The target is a bacterial VOC domain-containing protein.

Target sequence: MAVTRIVSDLSSSSLEAAQRFYTEVLGLEVVMDHGWIVTLASPTDPSSQISVMTHDAHAPVVPDVSVEVDDLDAAYEAAVQRGDTIVYPVTEEPWGVRRFFAADPDGHVINILSHRREQ

Starting binder: SNRPDWTLEEHLEFMRESLERFKRGEMSLEEMEEIIEYYTGDGPYYAVLPLEIVAILLEQKRAYRERAAQ

The predicted pose of the binder on its target:
Amino acid sequence: MAVTRIVSDLSSSSLEAAQRFYTEVLGLEVVMDHGWIVTLASPTDPSSQISVMTHDAHAPVVPDVSVEVDDLDAAYEAAVQRGDTIVYPVTEEPWGVRRFFAADPDGHVINILSHRREQ
Amino acid sequence: SNRPDWTLEEHLEFMRESLERFKRGEMSLEEMEEIIEYYTGDGPYYAVLPLEIVAILLEQKRAYRERAAQ
């Protein structure tokens, strides 16, 4: 099992201002924008990403960090074997992601996910 | 959009082919912009996009800017 990507999730009071900061200061580019959340990535290193959101009125739990892995079942089994809190059960989402949320020992919510390749 | 039920592989193939056609001058700036906007906002992928989608999208955006600056 390997981690293939880590994406920080940050709150923001203004997505417009945040986009200008990340684009103008760091040269990141918008790769996803749903109005209340924006994801930006490095044009020279696509795995270097950050997501910024103003408020999530749609979900009761917003993860602190999103972690992509190449073997979700192995990560899940390890978390269960340790006795970690599973905040959101392993779910296959309609957009082609399998994911679960776990809480780390300090209570940070970690979104652990993998993408289906055979779709 | 006319692509709601495509697999990840179908999206990647379309995006890669679109980029190559754009580089060859076979696609307008407006057409490439529409494709970029679809995958940025209207596409099937949320939050943590498949890495290959992010990579090809960034290449499309770079090619778009380079031609728009001419």

All structures and binding outcomes here come from computational prediction, and none has been measured experimentally.

## Candidate 1

The binder's substitutions are T to W at position 40 and E to Q at position 52. T40, in helix 2, rests against target M32 and shares a backbone hydrogen bond with D33, while E52, in helix 3, forms a salt bridge with target R117.

The candidate ranks far worse than the starting design and cannot be placed reliably. Tryptophan may be too bulky here, and glutamine removes the charge pairing.

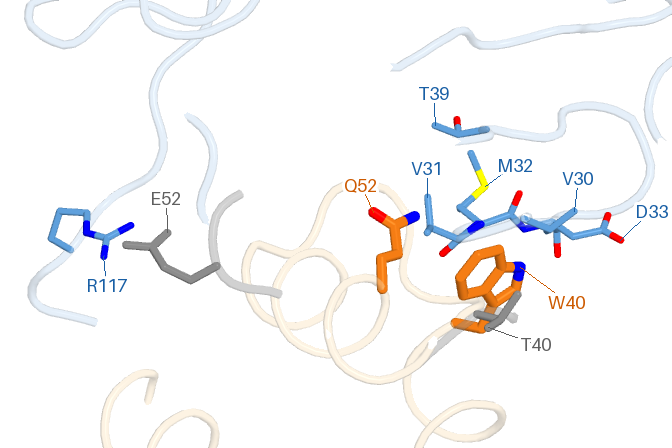
T to W at position 40 and E to Q at position 52 near target M32, D33 and R117, with old side chains gray, new ones orange and target residues blue. Dashes in these pictures mark polar contacts in a single prediction; some don't hold up in repeat predictions, and the text doesn't count them.

## Candidate 2

In the binder's loop between helices 2 and 3, the substitutions are Y to S at position 45 and Y to W at position 46. Y45 only grazes target M32, H34 and W95, whereas Y46 lies against H34 and W95.

The modelled interface improves, making this the current lead. W46 contacts target W95 and V97, while S45 makes only light contact. Binder H11 and Y39 also reach W95, H11 with a hydrogen bond, although A47 loses its backbone bond to target T39. Better enclosure of W95's large ring probably explains the gain.

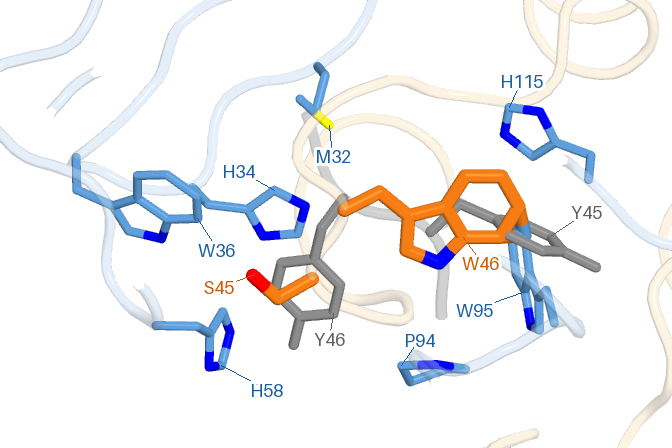
Y to S at position 45 and Y to W at position 46, near target H34, W36 and W95.

## Candidate 3

Next come A to I at position 47 and P to D at position 50, both in that loop. A47 brushes target residues including I37, T39 and R99, and P50 sits against target W95 and H115.

This ranks far worse, with no dependable binding mode. Isoleucine may crowd the loop, or aspartate may be a poor replacement for a rigid, nonpolar ring between aromatic side chains.

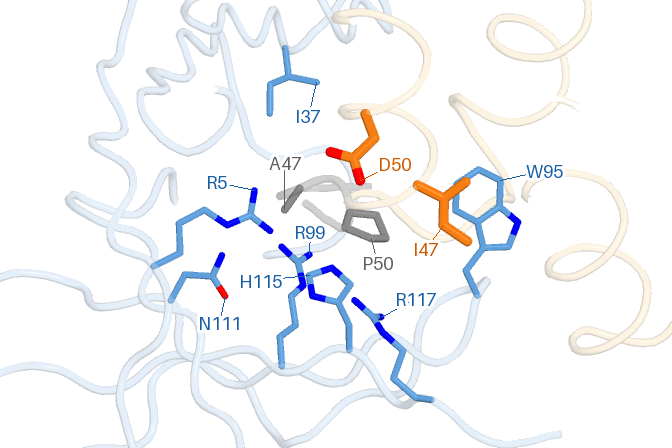
A to I at position 47 and P to D at position 50, near target I37, W95 and H115.

## Candidate 4

The substitutions are T to E at position 40 and W to L at position 46. T40 meets target M32 and the D33 backbone, and W46 covers target W95 and V97.

The ranking is essentially unchanged, so the current lead stays. E40 keeps the backbone bond and leans on target V31, while L46 touches target E93, P94, W95 and V97. Position 46 apparently need not be aromatic.

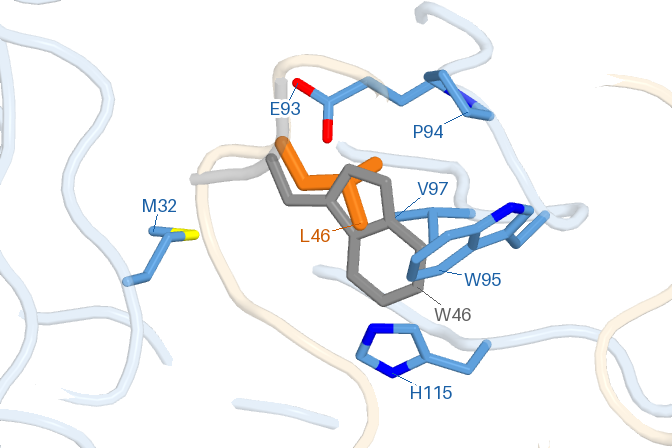
W to L at position 46, with target E93, P94, W95 and V97.

## Candidate 5

Helix 3 receives L to Q at position 51 and E to K at position 52. L51 nestles against target R5, P46 and S47, and E52 pairs with target R117.

A much weaker binder is predicted. Q51 loses target P46, and K52 finds no lasting partner. Reduced nonpolar contact and a positive charge near R117 could both contribute.

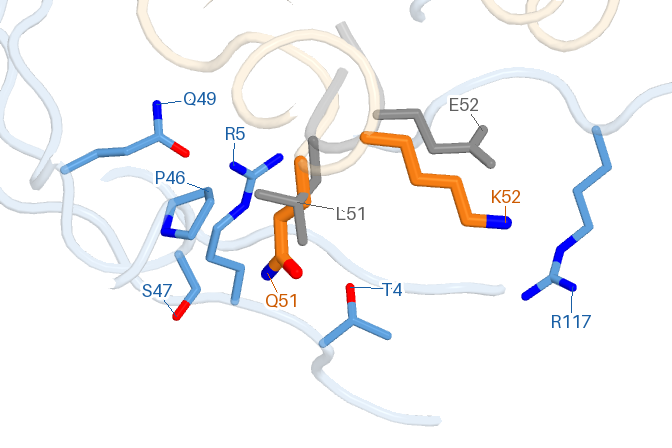
L to Q at position 51 and E to K at position 52, near target R5, P46, S47 and R117.

## Candidate 6

This candidate has W to Y at position 6 and G to P at position 41, both in loops. W6 skims target W95, and G41's backbone hydrogen bonds to target H34.

The modelled interface deteriorates sharply. Y6 makes no persistent contact. P41 keeps the H34 bond and touches target M32, but neighbouring T40 loses its backbone bond to D33. Proline may force a backbone shape that this turn accommodates poorly.

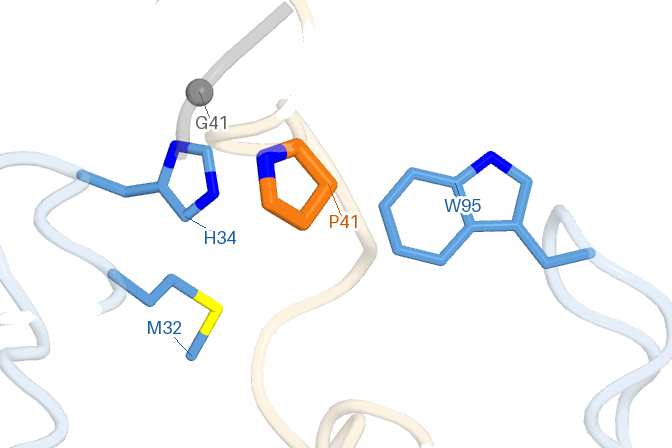
G to P at position 41, beside target M32, H34 and W95.

## Candidate 7

The loop gets V to I at position 48 and L to H at position 49. V48 contacts target L113, while L49 lies on target V31 and M32 and bonds to R5 through its backbone.

The pair ranks far worse, and its placement on the target is uncertain. Polar histidine may suit the hydrophobic patch poorly, though isoleucine's extra bulk could also matter.

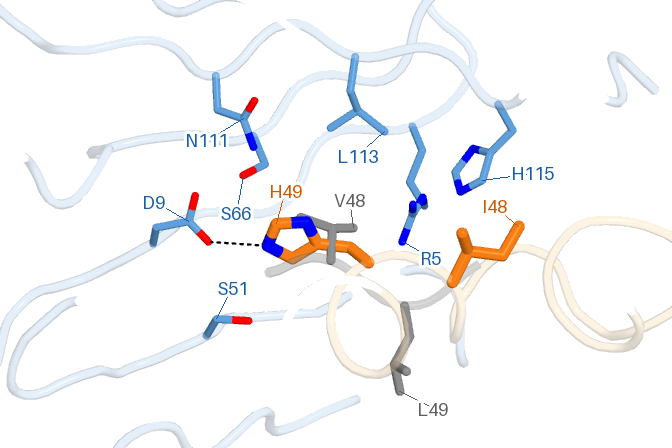
V to I at position 48 and L to H at position 49, near target R5, L113 and H115.

## Candidate 8

Here the substitutions are P to E at position 50 and K to Y at position 61. P50 touches target W95 and H115, and K61, in helix 3, runs alongside target E29.

Predicted binding is far weaker, and no convincing complex emerges. Position 50 again trades its ring for a charge, but losing lysine beside acidic E29 may hurt too.

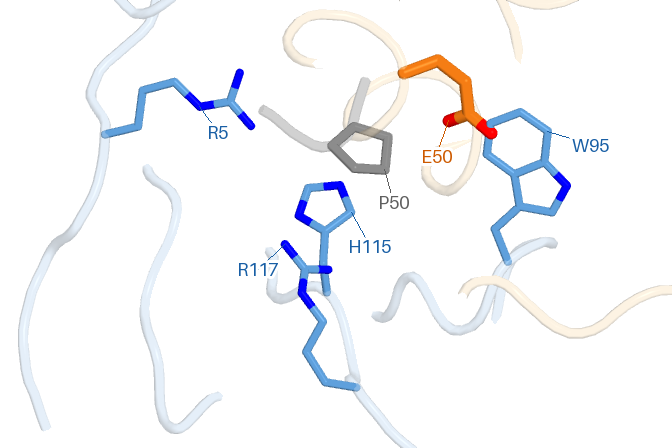
P to E at position 50, near target W95, H115 and R117.

## Candidate 9

Now it is W to I at position 46 and L to Y at position 51. W46 rests on target W95 and V97, and L51 on target R5, P46 and S47.

The candidate ranks far below the current lead. I46 keeps tryptophan's partners, but Y51 loses R5, and binder H11 and P50 both come away from W95. Since leucine was tolerated at 46, either isoleucine's branching next to the backbone or the larger tyrosine may disturb the fit.

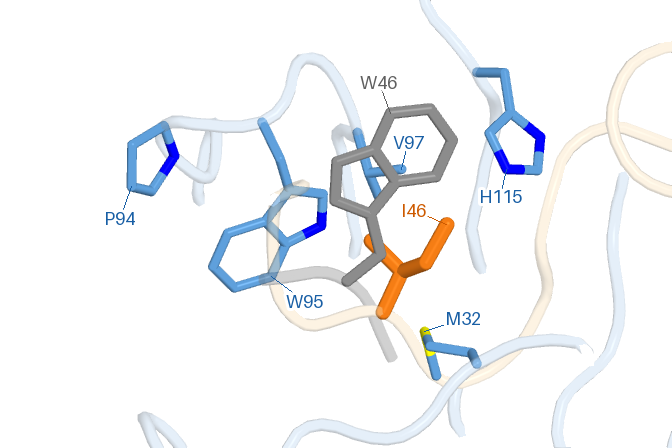
W to I at position 46, with target P94, W95 and V97.

## Candidate 10

The loop takes S to G at position 45 and P to K at position 50. S45 lightly touches target H34, W36, H58 and P94, while P50 lies against W95 and H115.

The modelled interface deteriorates badly, leaving no trustworthy arrangement. Both substitutions add flexibility, which may cost the loop its shape. Either charge at position 50 has now accompanied a large drop, though never in isolation.

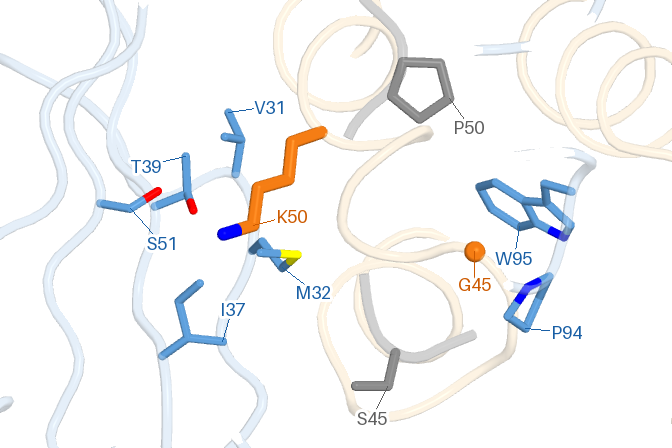
S to G at position 45 and P to K at position 50, near target M32, P94 and W95.

## Candidate 11

Helix 3 carries V to S at position 54 and L to V at position 58. V54 contacts target V31 and P46, and L58 reaches those as well as E29 and P43.

This is expected to be a far weaker binder, with no well-defined position on the target. Smaller side chains probably leave the nonpolar patch underfilled, and both replacements are less favorable in a helix.

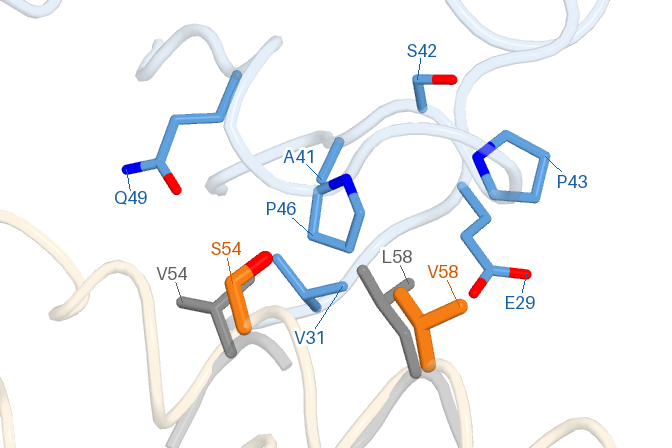
V to S at position 54 and L to V at position 58, facing target V31, P43 and P46.

## Candidate 12

The same helix gets E to Y at position 52 and L to A at position 58. E52 supplies the salt bridge to target R117, and L58 spans target E29, V31, P43 and P46.

Its ranking is much worse, and the prediction settles on no clear complex. Alanine is probably too short to replace leucine, but the salt bridge is removed as well.

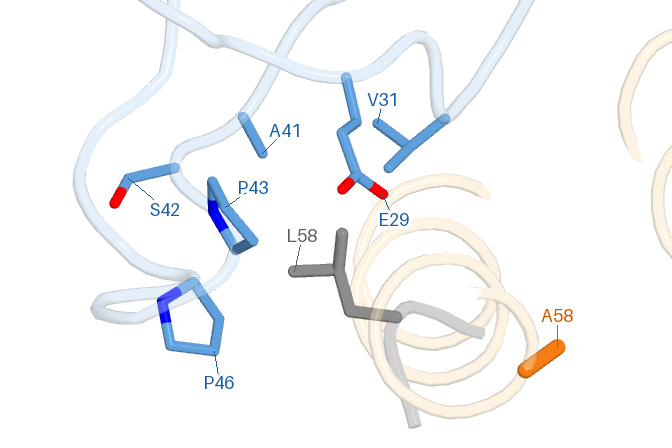
L to A at position 58, opposite target E29, V31, P43 and P46.

## Candidate 13

The substitutions are T to Q at position 40 and V to D at position 48. T40 engages target M32 and the D33 backbone, and V48 sits on target L113.

The candidate ranks worse. Q40 keeps the backbone bond and touches V31, as glutamate did. D48 leaves L113 for target V97 and makes a backbone bond to H115, while binder H11 and Y39 lose W95. A charge among hydrophobic residues is the likelier problem.

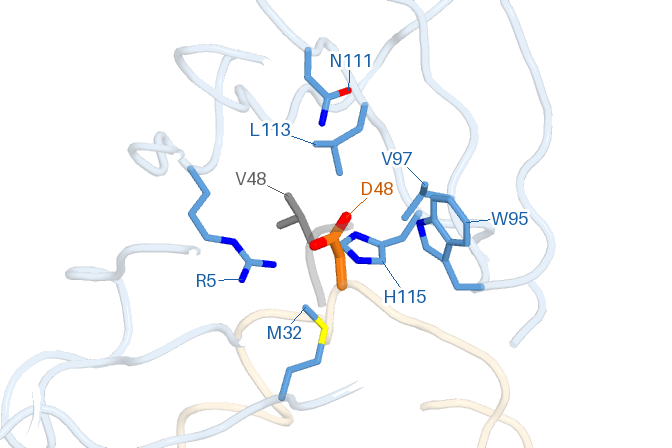
V to D at position 48, near target V97, L113 and H115.

## Candidate 14

This one combines W to P at position 46 with L to I at position 57. W46 lies against target W95 and V97, and L57, in helix 3, against target V31.

A stronger binder is predicted, and it becomes the current lead. Binder P46 touches target E93, P94, W95 and V97, while I57 keeps V31. S45 gains a hydrogen bond to target H34, and L8 reaches H115 as P50 leaves it. Proline may brace the loop while offering a nonpolar surface, though its effect cannot be separated from isoleucine's.

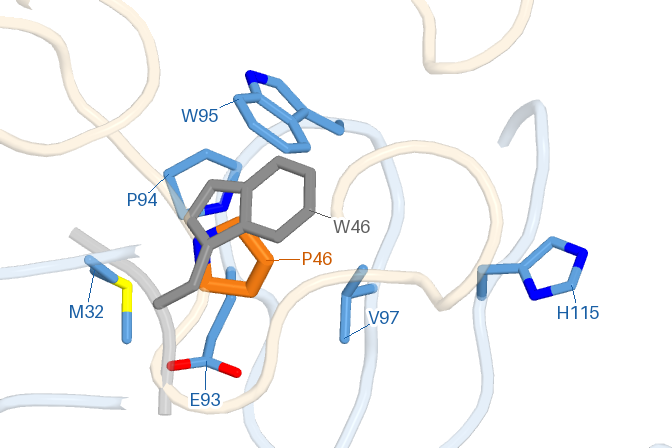
W to P at position 46, with target E93, P94, W95 and V97.

## Candidate 15

The next substitutions are Y to K at position 39 and R to E at position 62. Y39, in helix 2, leans on target W95, while R62, in helix 3, just brushes target P43.

The modelled interface deteriorates greatly, and the binder shifts. K39 only grazes target D33 and H34, and E62 has no stable contact. Binder L8 leaves W95 and H115, and H11 loses its bond to W95. Tyrosine probably helps hold together the cluster around that tryptophan.

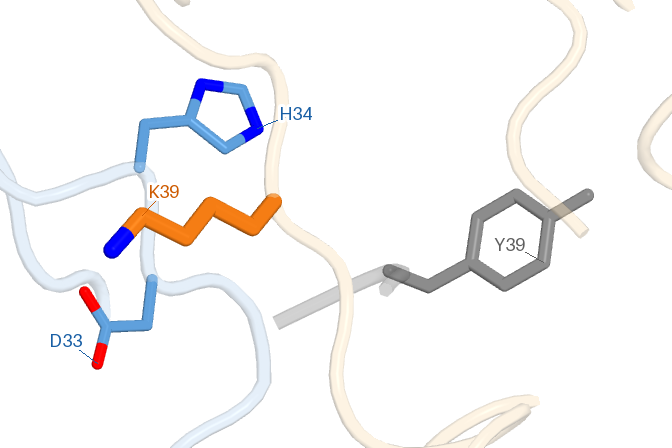
Y to K at position 39, near target D33 and H34.

## Candidate 16

Here we have T to V at position 40 and R to K at position 65. T40 touches target V31 and bonds to the D33 backbone, and R65, in helix 3, pairs with target E29.

It ranks about level with the current lead, which is retained. V40 keeps threonine's contacts and adds target M32. K65 preserves the salt bridge, and binder K61 also pairs with E29. Similar shape at 40 and the same charge at 65 plausibly explain the tie.

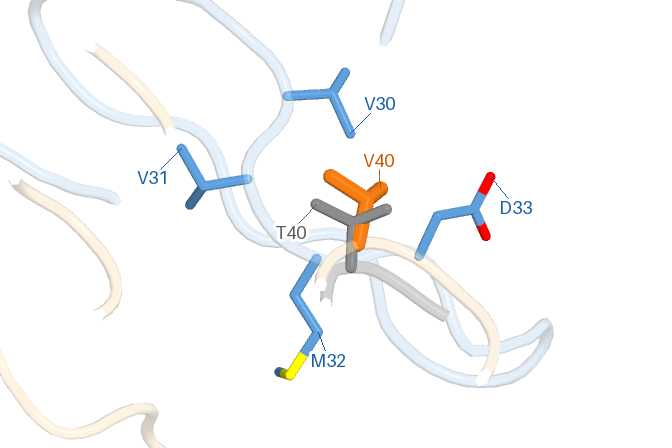
T to V at position 40, beside target V31, M32 and D33.

## Candidate 17

The loop receives P to H at position 46 and L to R at position 49. Binder P46 contacts target E93, P94, W95 and V97. L49 touches target V31, M32 and W95, with a backbone bond to R5.

This is expected to bind more weakly. H46 moves to target W36 and R99, hydrogen bonding to the latter. R49 keeps the R5 bond and adds one to H34, but loses V31. The new polar contacts apparently fail to repay the lost nonpolar ones.

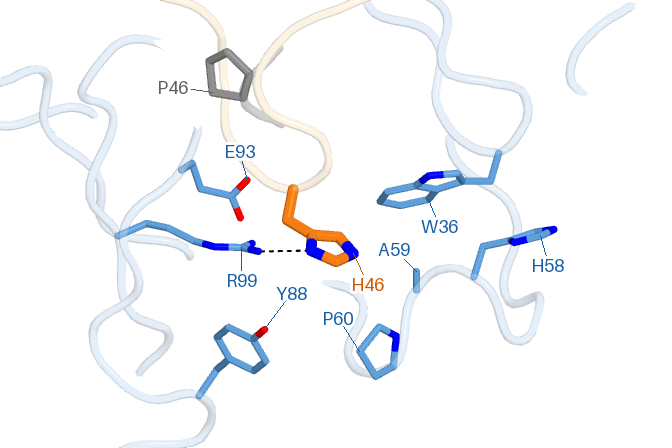
P to H at position 46, near target W36, E93 and R99.

## Candidate 18

The substitutions are P to K at position 46 and L to Y at position 49. In the current lead, both residues touch target W95, with binder P46 also reaching E93, P94 and V97, and L49 reaching V31, M32 and R5.

The result ranks far worse. K46 merely skims target H34, Y49 retains only the backbone bond to R5, and binder L8 loses W95. Neither side chain appears to fit the space its predecessor filled.

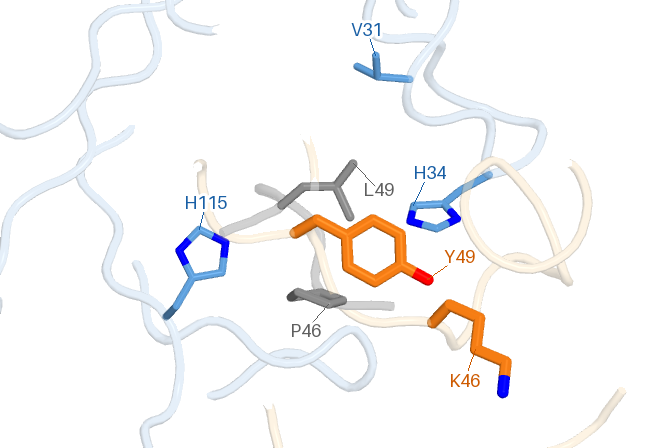
P to K at position 46 and L to Y at position 49, near target V31, H34 and H115.

## What the predictions favor

The best design overall is candidate 14, which ranks far better than the start and has a confidently modelled interface. It carries Y to S at position 45, Y to P at position 46 and L to I at position 57.

Final binder: SNRPDWTLEEHLEFMRESLERFKRGEMSLEEMEEIIEYYTGDGPSPAVLPLEIVAIILEQKRAYRERAAQ

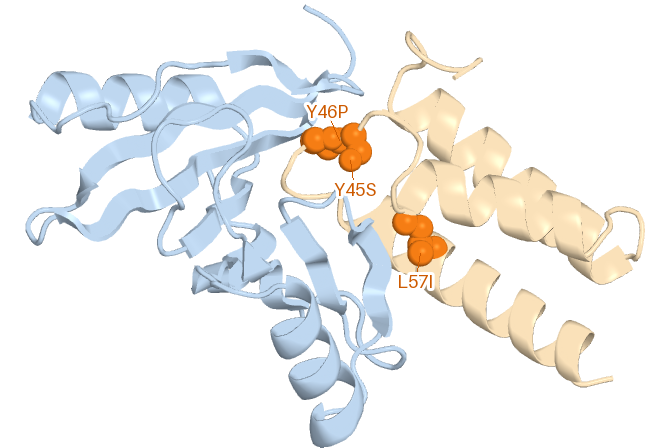
The final complex, with the target pale blue, the binder pale orange and side chains that differ from the start as orange spheres.

Because substitutions came in pairs, preferences at single positions are inferences. The predictions favor enclosing target W95, here with binder L8, H11, Y39, S45, P46, L49, P50 and I53. Position 46 does best with proline, and tryptophan or leucine also works. The loop favors a small serine at 45, valine at 48 against target L113, leucine at 49 and proline at 50.

Helix 3 should offer aliphatic side chains at 51, 54, 57 and 58 to the patch around target V31, P43 and P46, with a positive residue at 65 for target E29. Glutamate at 52 seems worth keeping, since every candidate replacing it ranks far worse, although its R117 salt bridge is not among the final contacts. Position 40 bonds to target D33 through its backbone and accepts threonine, valine or glutamate.

The predictions argue against charges at 48 to 50, histidine or lysine at 46, proline at 41, losing the aromatic ring at 39, and shrinking the side chains at 54 and 58.